# Tuning a minibinder against receptor-type tyrosine-protein phosphatase beta

The target is a fibronectin type-III domain of human receptor-type tyrosine-protein phosphatase beta. The site is a face of beta strands that mixes hydrophobic and polar side chains, together with the loops that flank it.

Target sequence: QVTDLHVANQGMTSSLFTNWTQAQGDVEFYQVLLIHENVVIKNESISSETSRYSFHSLKSGSLYSVVVTTVSGGISSRQVVVEGRT

Starting binder, a helical protein of 92 residues: SARELLRAYLREPDSPRGIANIYQLLLAGAPVLERAAEGVDDPEELERGLAAFERFVERNPADSPRKRRRNEAFREAFERAIERARERRRRQ

Co-folded model of the target and the binder:
């Protein structure tokens, strides 16, 4: 699983910036979900060599949950969840 | 594992983590869910899981025929799993 998952708006009203420390072991890719009020807004699969992802065009002043899942061998490992506000 | 995802979902199905867990099971497919559910002894736990899945679908409605078929297959697999759990309990 990933560690040190961080989410911040970096002073912007409609964006969230996420970063993490890459998971140990054989990682095929990371799946990143963005959730707002129990609705999955975004679902992205990103390279195992990447440790960050940014979301844009979000509703301002809103609370989002970011979930990063490590996928290896076609099997999802433990997820990490962090909340961020735009 | 699918079994671990299902158990994590059933523990807190309406939290962001629970939503991520059911989402992963949904993408893995109805046969995967049904197989994972064979490890759940309590049919009422599965019934609560199905109710929570219905809430998820309500908030995340299918916007294509493919997603509607996927959601329906998943619902049916939950229902079969519940009935199998009820049968297992009756035999004990």
């Amino acid at each position: 699983q990933v560690t040190d998952l961080h989410v911040a708006n970096q002073g912007m009203t409609s964006s969230l910036f996420t970063n993490w420390t890459q998971a140990q072991g054989d990682v095929e890719f990371y799946q990143v979900l963005l959730i707002h009020e129990n609705v999955v807004i975004k679902n992205e699969s990103i390279s195992s060599e990447t440790s960050r992802y940014s979301f844009h065009s979000l509703k301002s002043g809103s609370l989002y949950s970011v979930v990063v899942t490590t996928v290896s061998g076609g099997i999802s490992s433990r997820q990490v969840v962090v909340e961020g506000r735009t | 594992s699918a079994r671990e995802l299902l158990r994590a979902y059933l523990r807190e199905p309406d939290s962001p983590r629970g939503i991520a867990n059911i989402y992963q099971l949904l993408l893995a497919g109805a046969p995967v869910l049904e197989r994972a559910a064979e490890g759940v002894d309590d049919p009422e736990e599965l019934e609560r899981g199905l109710a929570a899945f219905e809430r998820f679908v309500e908030r995340n409605p299918a916007d294509s025929p493919r997603k509607r078929r996927r959601n329906e297959a998943f619902r049916e697999a939950f229902e079969r799993a519940i009935e199998r759990a009820r049968e297992r309990r009756r035999r004990q």

Both the structures and the effects on binding are computational predictions and have not been measured by experiment.

The binder's helix 2 lies against the strands, while R59 in helix 4 and N60 in the following loop meet the target around N38. Each variant is made from the incumbent, the best design so far, and compared with it.

## Helix 2 and the edge around target N38

N60D, in the binder's loop, is expected to hurt. The asparagine hydrogen-bonds to the backbone of target N38 and V40 and rests against V39, whereas the aspartate variant cannot be placed reliably on the target. Aspartate has nearly the same shape but adds a charge and lacks the amide's hydrogen-bond donor, so shape alone seems insufficient.

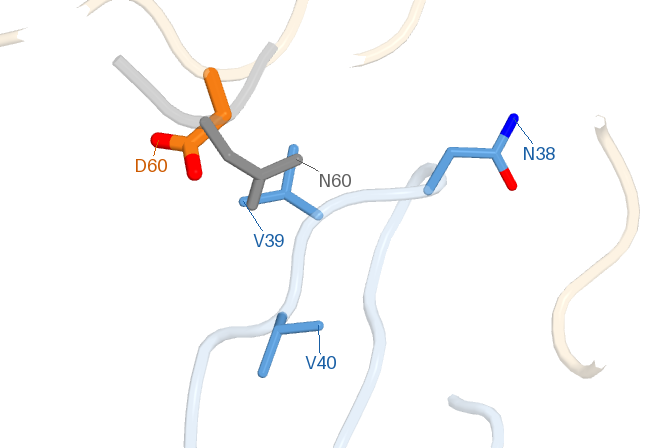
Binder change N60D is shown with the old side chain in gray, the new one in orange, and target N38, V39 and V40 in blue. The close-ups each come from a single predicted structure, whose polar contacts are dashed; the text goes by what most predictions agree on, which may be fewer bonds.

Q24L, in helix 2, is predicted to make little difference. The glutamine's hydrogen bonds to target Q31 and S76 give way to a leucine contact with T69. The new packing may roughly repay the loss of the polar interactions, and Q24 stays.

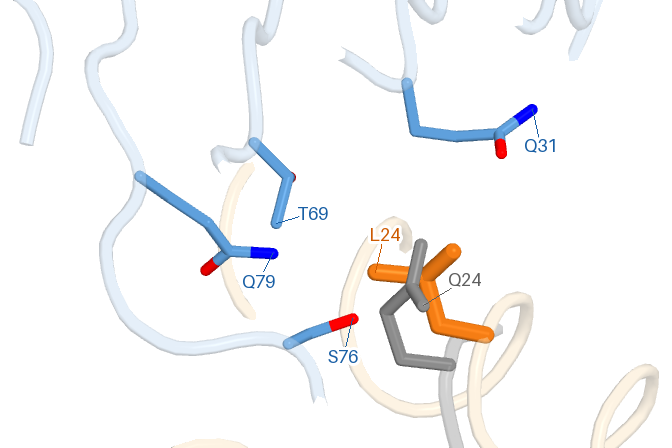
Binder change Q24L appears with target Q31, T69, S76 and Q79.

With N60F, binding is expected to suffer badly. Phenylalanine has no polar group to replace the asparagine's bonds to the backbone of target N38 and V40, and the model finds no dependable arrangement for the complex. The bulky ring may also be hard to accommodate.

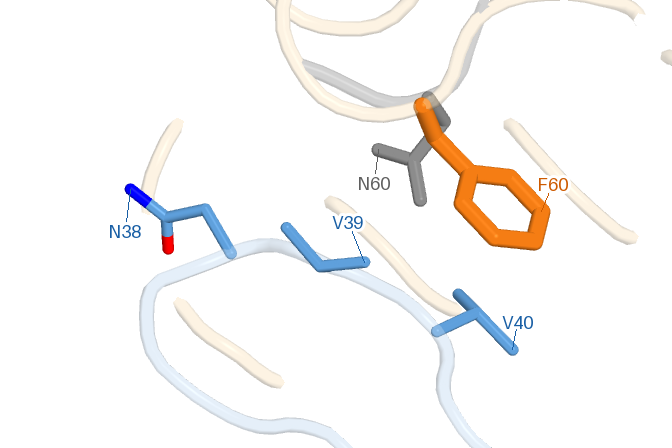
The N60F variant is laid onto the earlier design's pose, beside target N38, V39 and V40.

R59T, in helix 4, leaves predicted binding about the same. Arginine lies against target N38, while the shorter threonine only grazes N38 and V39. That packing appears to contribute little.

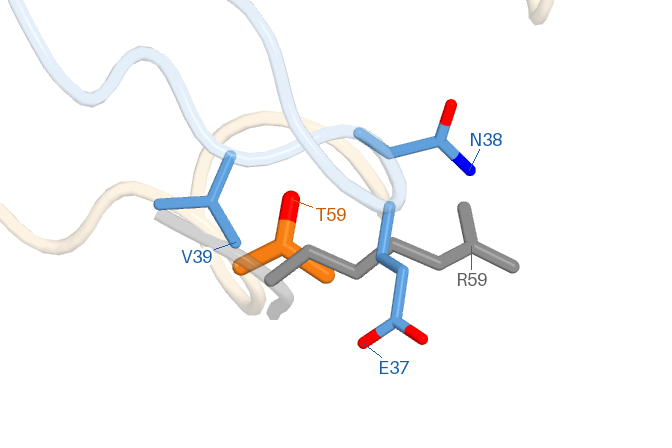
Binder change R59T is drawn with target E37, N38 and V39.

Reversing the charge with R59E is expected neither to help nor to hurt. Glutamate leans on target N38 as arginine does. Although the acidic target E37 is nearby, charge here seems to matter little, and the incumbent keeps R59.

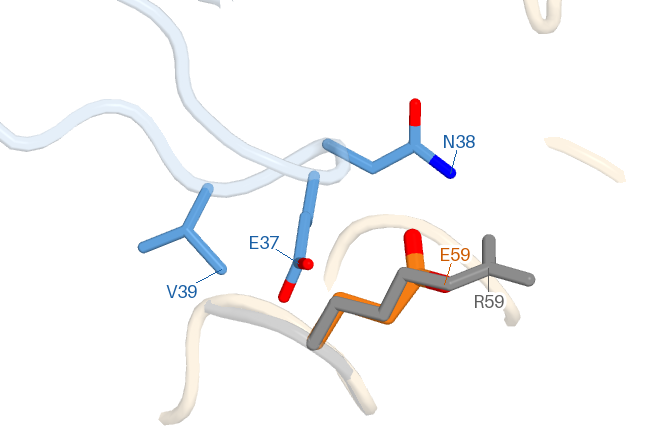
Target E37, N38 and V39 accompany binder change R59E.

## Helix 1 and the target loop from I75 to S77

R3A, in helix 1, has no appreciable predicted effect. Neither arginine nor alanine holds a lasting contact with the target, so shortening the side chain removes nothing evident from the interface.

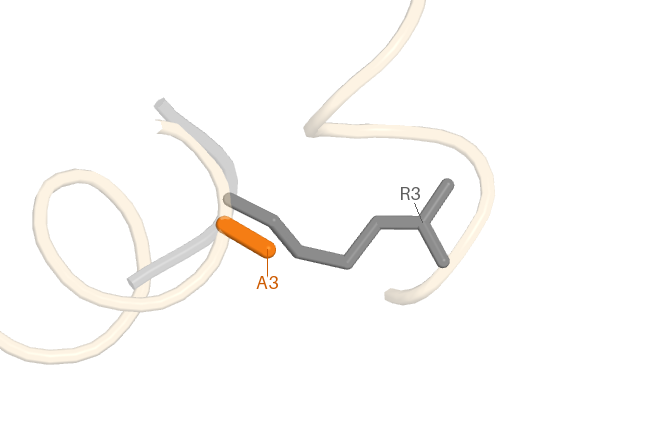
Binder change R3A is shown with no target residue close enough to draw.

L5V, in the same helix, is expected to help greatly. Leucine only brushes target S76 and Q79, but valine settles against I75, S76 and S77. Binder P16 also gains contact with target V81, and binder Q24 meets I75 and shifts its hydrogen bond from the side chain of S76 to its backbone. The compact valine may let both helices seat more closely, which would explain how a smaller residue makes fuller contact. This variant becomes the incumbent.

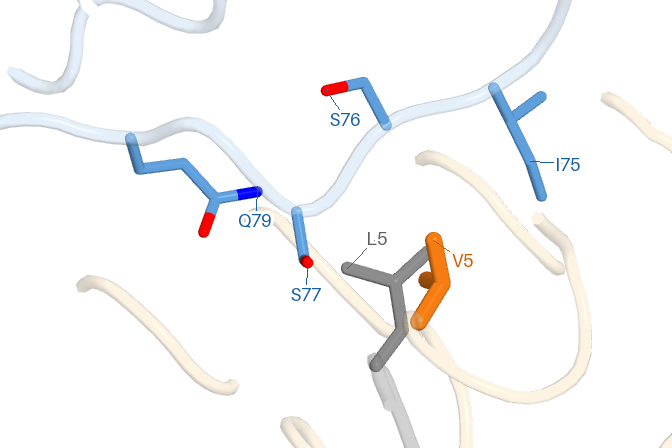
Binder change L5V appears with target I75, S76, S77 and Q79.

## Helix 2 across the strands

Y23V is expected to help. Tyrosine lies against target N43 and hydrogen-bonds to it, while valine scarcely reaches V40 and N43. Binder A28 also loses its contact with target I75. These losses do not explain the gain, but they show that a modeled hydrogen bond is not always worth preserving. The incumbent now carries L5V+Y23V.

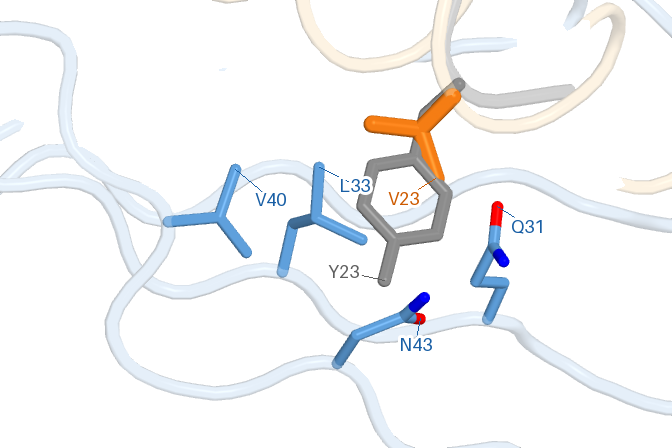
Binder change Y23V is drawn with target Q31, L33, V40 and N43.

For N21D, the prediction is essentially unchanged. Aspartate keeps the asparagine's hydrogen bond to target Q79, plausibly because the glutamine amide can donate to either residue. Binder A28 regains contact with target I75 without a clear benefit, and N21 stays.

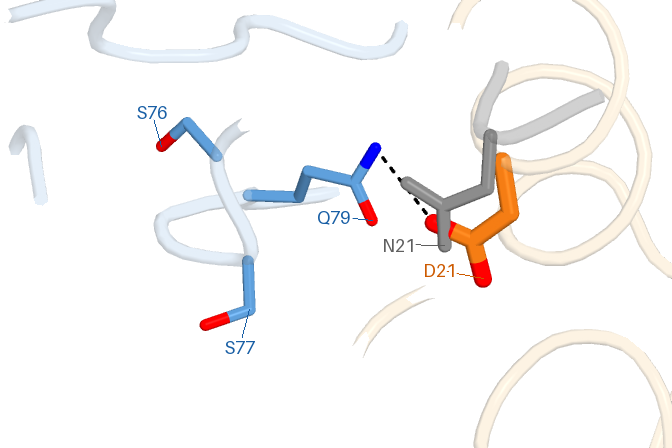
Target S76, S77 and Q79 accompany binder change N21D.

## The flanks of the site

R59S is expected to be neutral. Serine sits against target N38 just as arginine does, which suggests that this contact needs neither length nor positive charge.

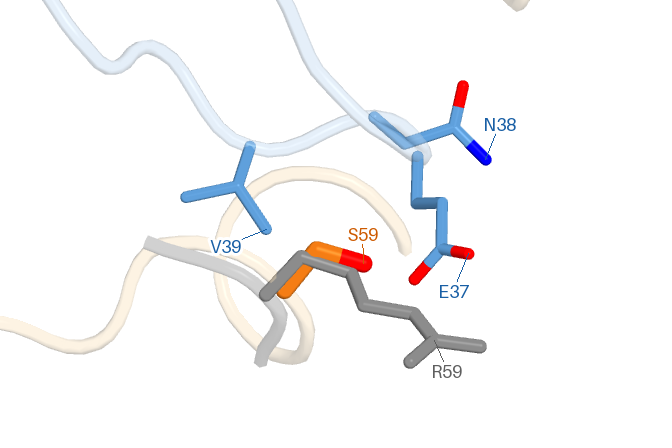
Binder change R59S appears with target E37, N38 and V39.

E4I, in helix 1, leaves expected binding where it is. Glutamate and isoleucine both just skim target S77, so the hydrophobic side chain finds no new surface to cover. The backbone hydrogen bond between binder S1 and target I75 disappears at no apparent cost. The incumbent remains L5V+Y23V.

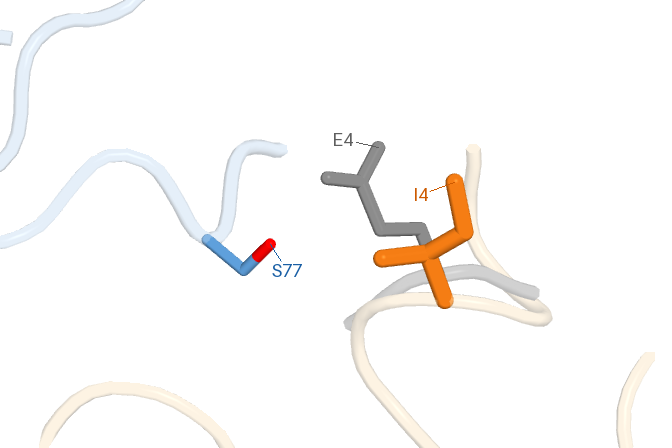
Binder change E4I is shown beside target S77.

A large loss of binding is predicted for N60Y. Tyrosine rests on target V40 but gives up the asparagine's hydrogen bonds to the backbone of N38 and V40, and the bond from binder S1 to target I75 goes too. Binder A20, Q24 and A28 gain contacts with target Q79, T69 and I75, respectively. The added packing apparently cannot replace what the amide provides.

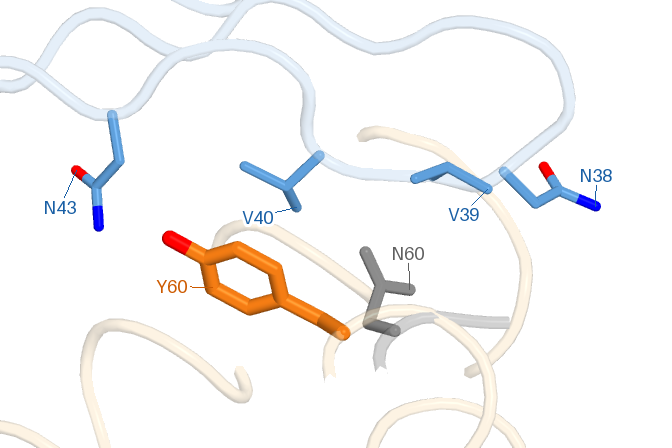
Binder change N60Y is drawn with target N38, V39, V40 and N43.

## The two ends of helix 2

R17K is expected to change little. Arginine hydrogen-bonds to the backbone of target Q79 and lies along V81, while lysine touches both without that bond. A long side chain covering this strand may be enough, and R17 is retained.

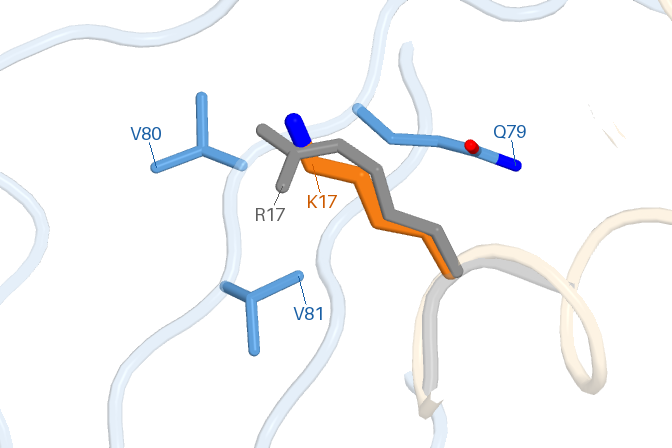
Target Q79, V80 and V81 accompany binder change R17K.

At the other end of the helix, L27E is expected to help. Leucine makes only glancing contact with target N43, whereas glutamate hydrogen-bonds to Q31 and N43. Both target residues carry amides that can donate to a carboxylate, so the gain probably comes from giving a polar patch a polar partner. The incumbent becomes L5V+Y23V+L27E.

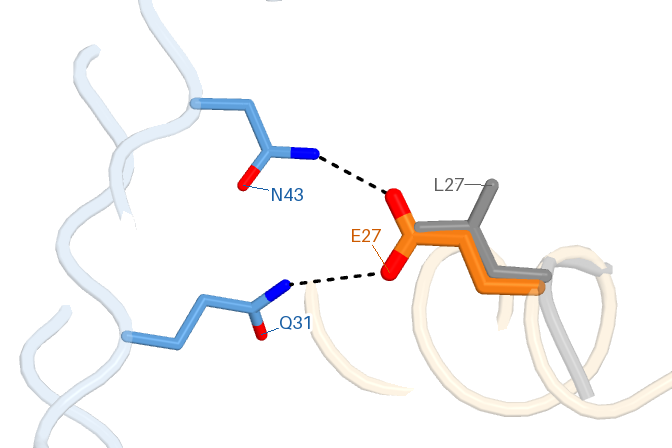
Binder change L27E appears with target Q31 and N43.

## Polar contacts along the strands

On this new background, N60Y is again expected to hurt severely. Tyrosine trades the bonds to the backbone of target N38 and V40 for contact with V40, and binder R59 loses a hydrogen bond to the backbone of target E37. The interactions of binder E27 do not seem to make N60 dispensable.

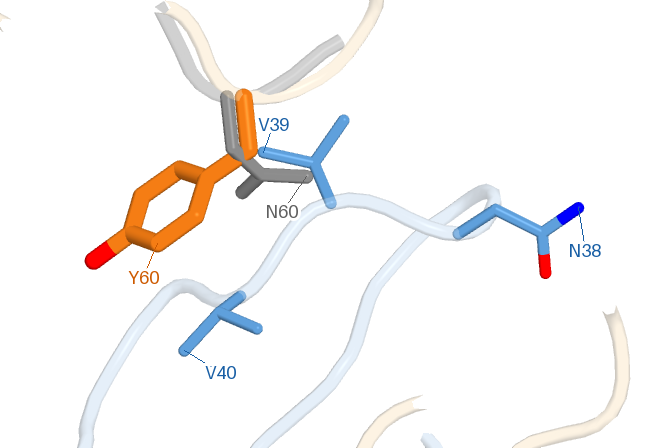
Binder change N60Y is shown with target N38, V39 and V40.

Predicted binding holds steady with N21V. Valine cannot form the asparagine's hydrogen bond to target Q79 and hardly meets that residue. Elsewhere, binder Q24 gains a bond to target Q31 and binder A28 touches target I75. Binder S1 and Q24 lose their interactions with I75, as does binder P16 with target V81. These shifts may cancel, and the change is not carried forward.

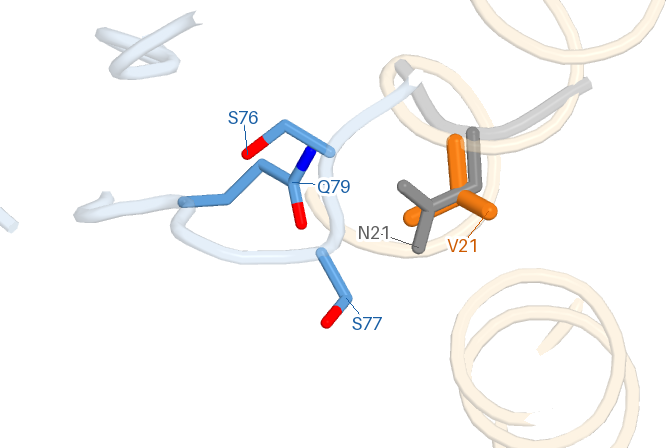
Binder change N21V is drawn with target S76, S77 and Q79.

E27D is expected to make no clear difference. Aspartate keeps the charge but is one carbon shorter, and the hydrogen bonds to target Q31 and N43 fade to marginal contact. This qualifies the explanation for L27E: the benefit may owe more to placing an acidic group here, or to removing leucine, than to those particular bonds. E27 stays.

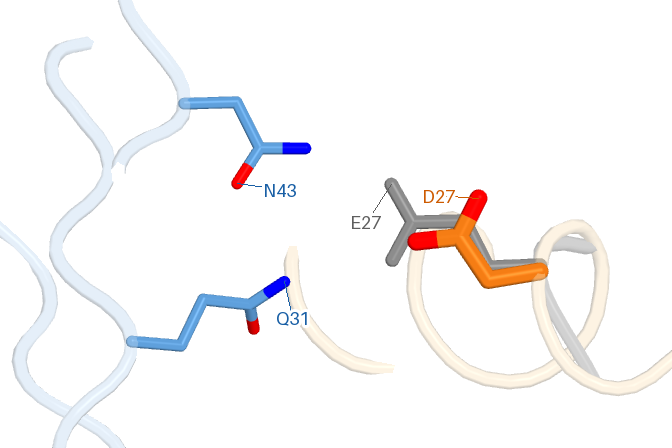
Target Q31 and N43 accompany binder change E27D.

## The whole interface

The best design is L5V+Y23V+L27E. It is predicted to bind far better than the start, and its interface is modeled with confidence.

Final sequence: SAREVLRAYLREPDSPRGIANIVQLLEAGAPVLERAAEGVDDPEELERGLAAFERFVERNPADSPRKRRRNEAFREAFERAIERARERRRRQ

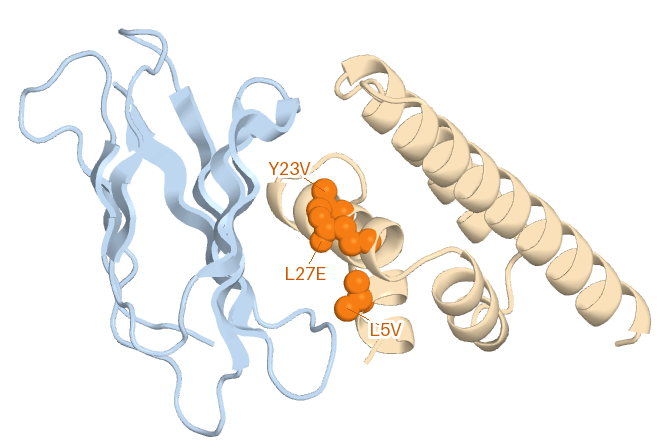
The whole final complex is shown with the target in pale blue, the binder in pale orange, and the side chains that differ from the start as orange spheres.

The predictions favor a binder that lays helix 2 across the strands and holds both flanks. In the center, binder P16 meets target S65 and V81, binder I19 meets I35 and N38, and binder A20 covers V67. These nonpolar binder residues are never varied, so their tolerance is unknown.

On one flank, the models favor asparagine at binder position 60, where its small, neutral amide bonds to the backbone of target N38 and V40. On the other, they prefer compact valine to leucine at position 5, against target I75 and S76. Along helix 2, they favor valine over tyrosine at 23 and an acidic residue at 27, facing target Q31 and N43. Binder positions 3, 4, 17, 21, 24 and 59 accept the replacements tried without clear gain or loss. The changes to avoid are at position 60, where aspartate is expected to hurt, and phenylalanine or tyrosine to hurt much more.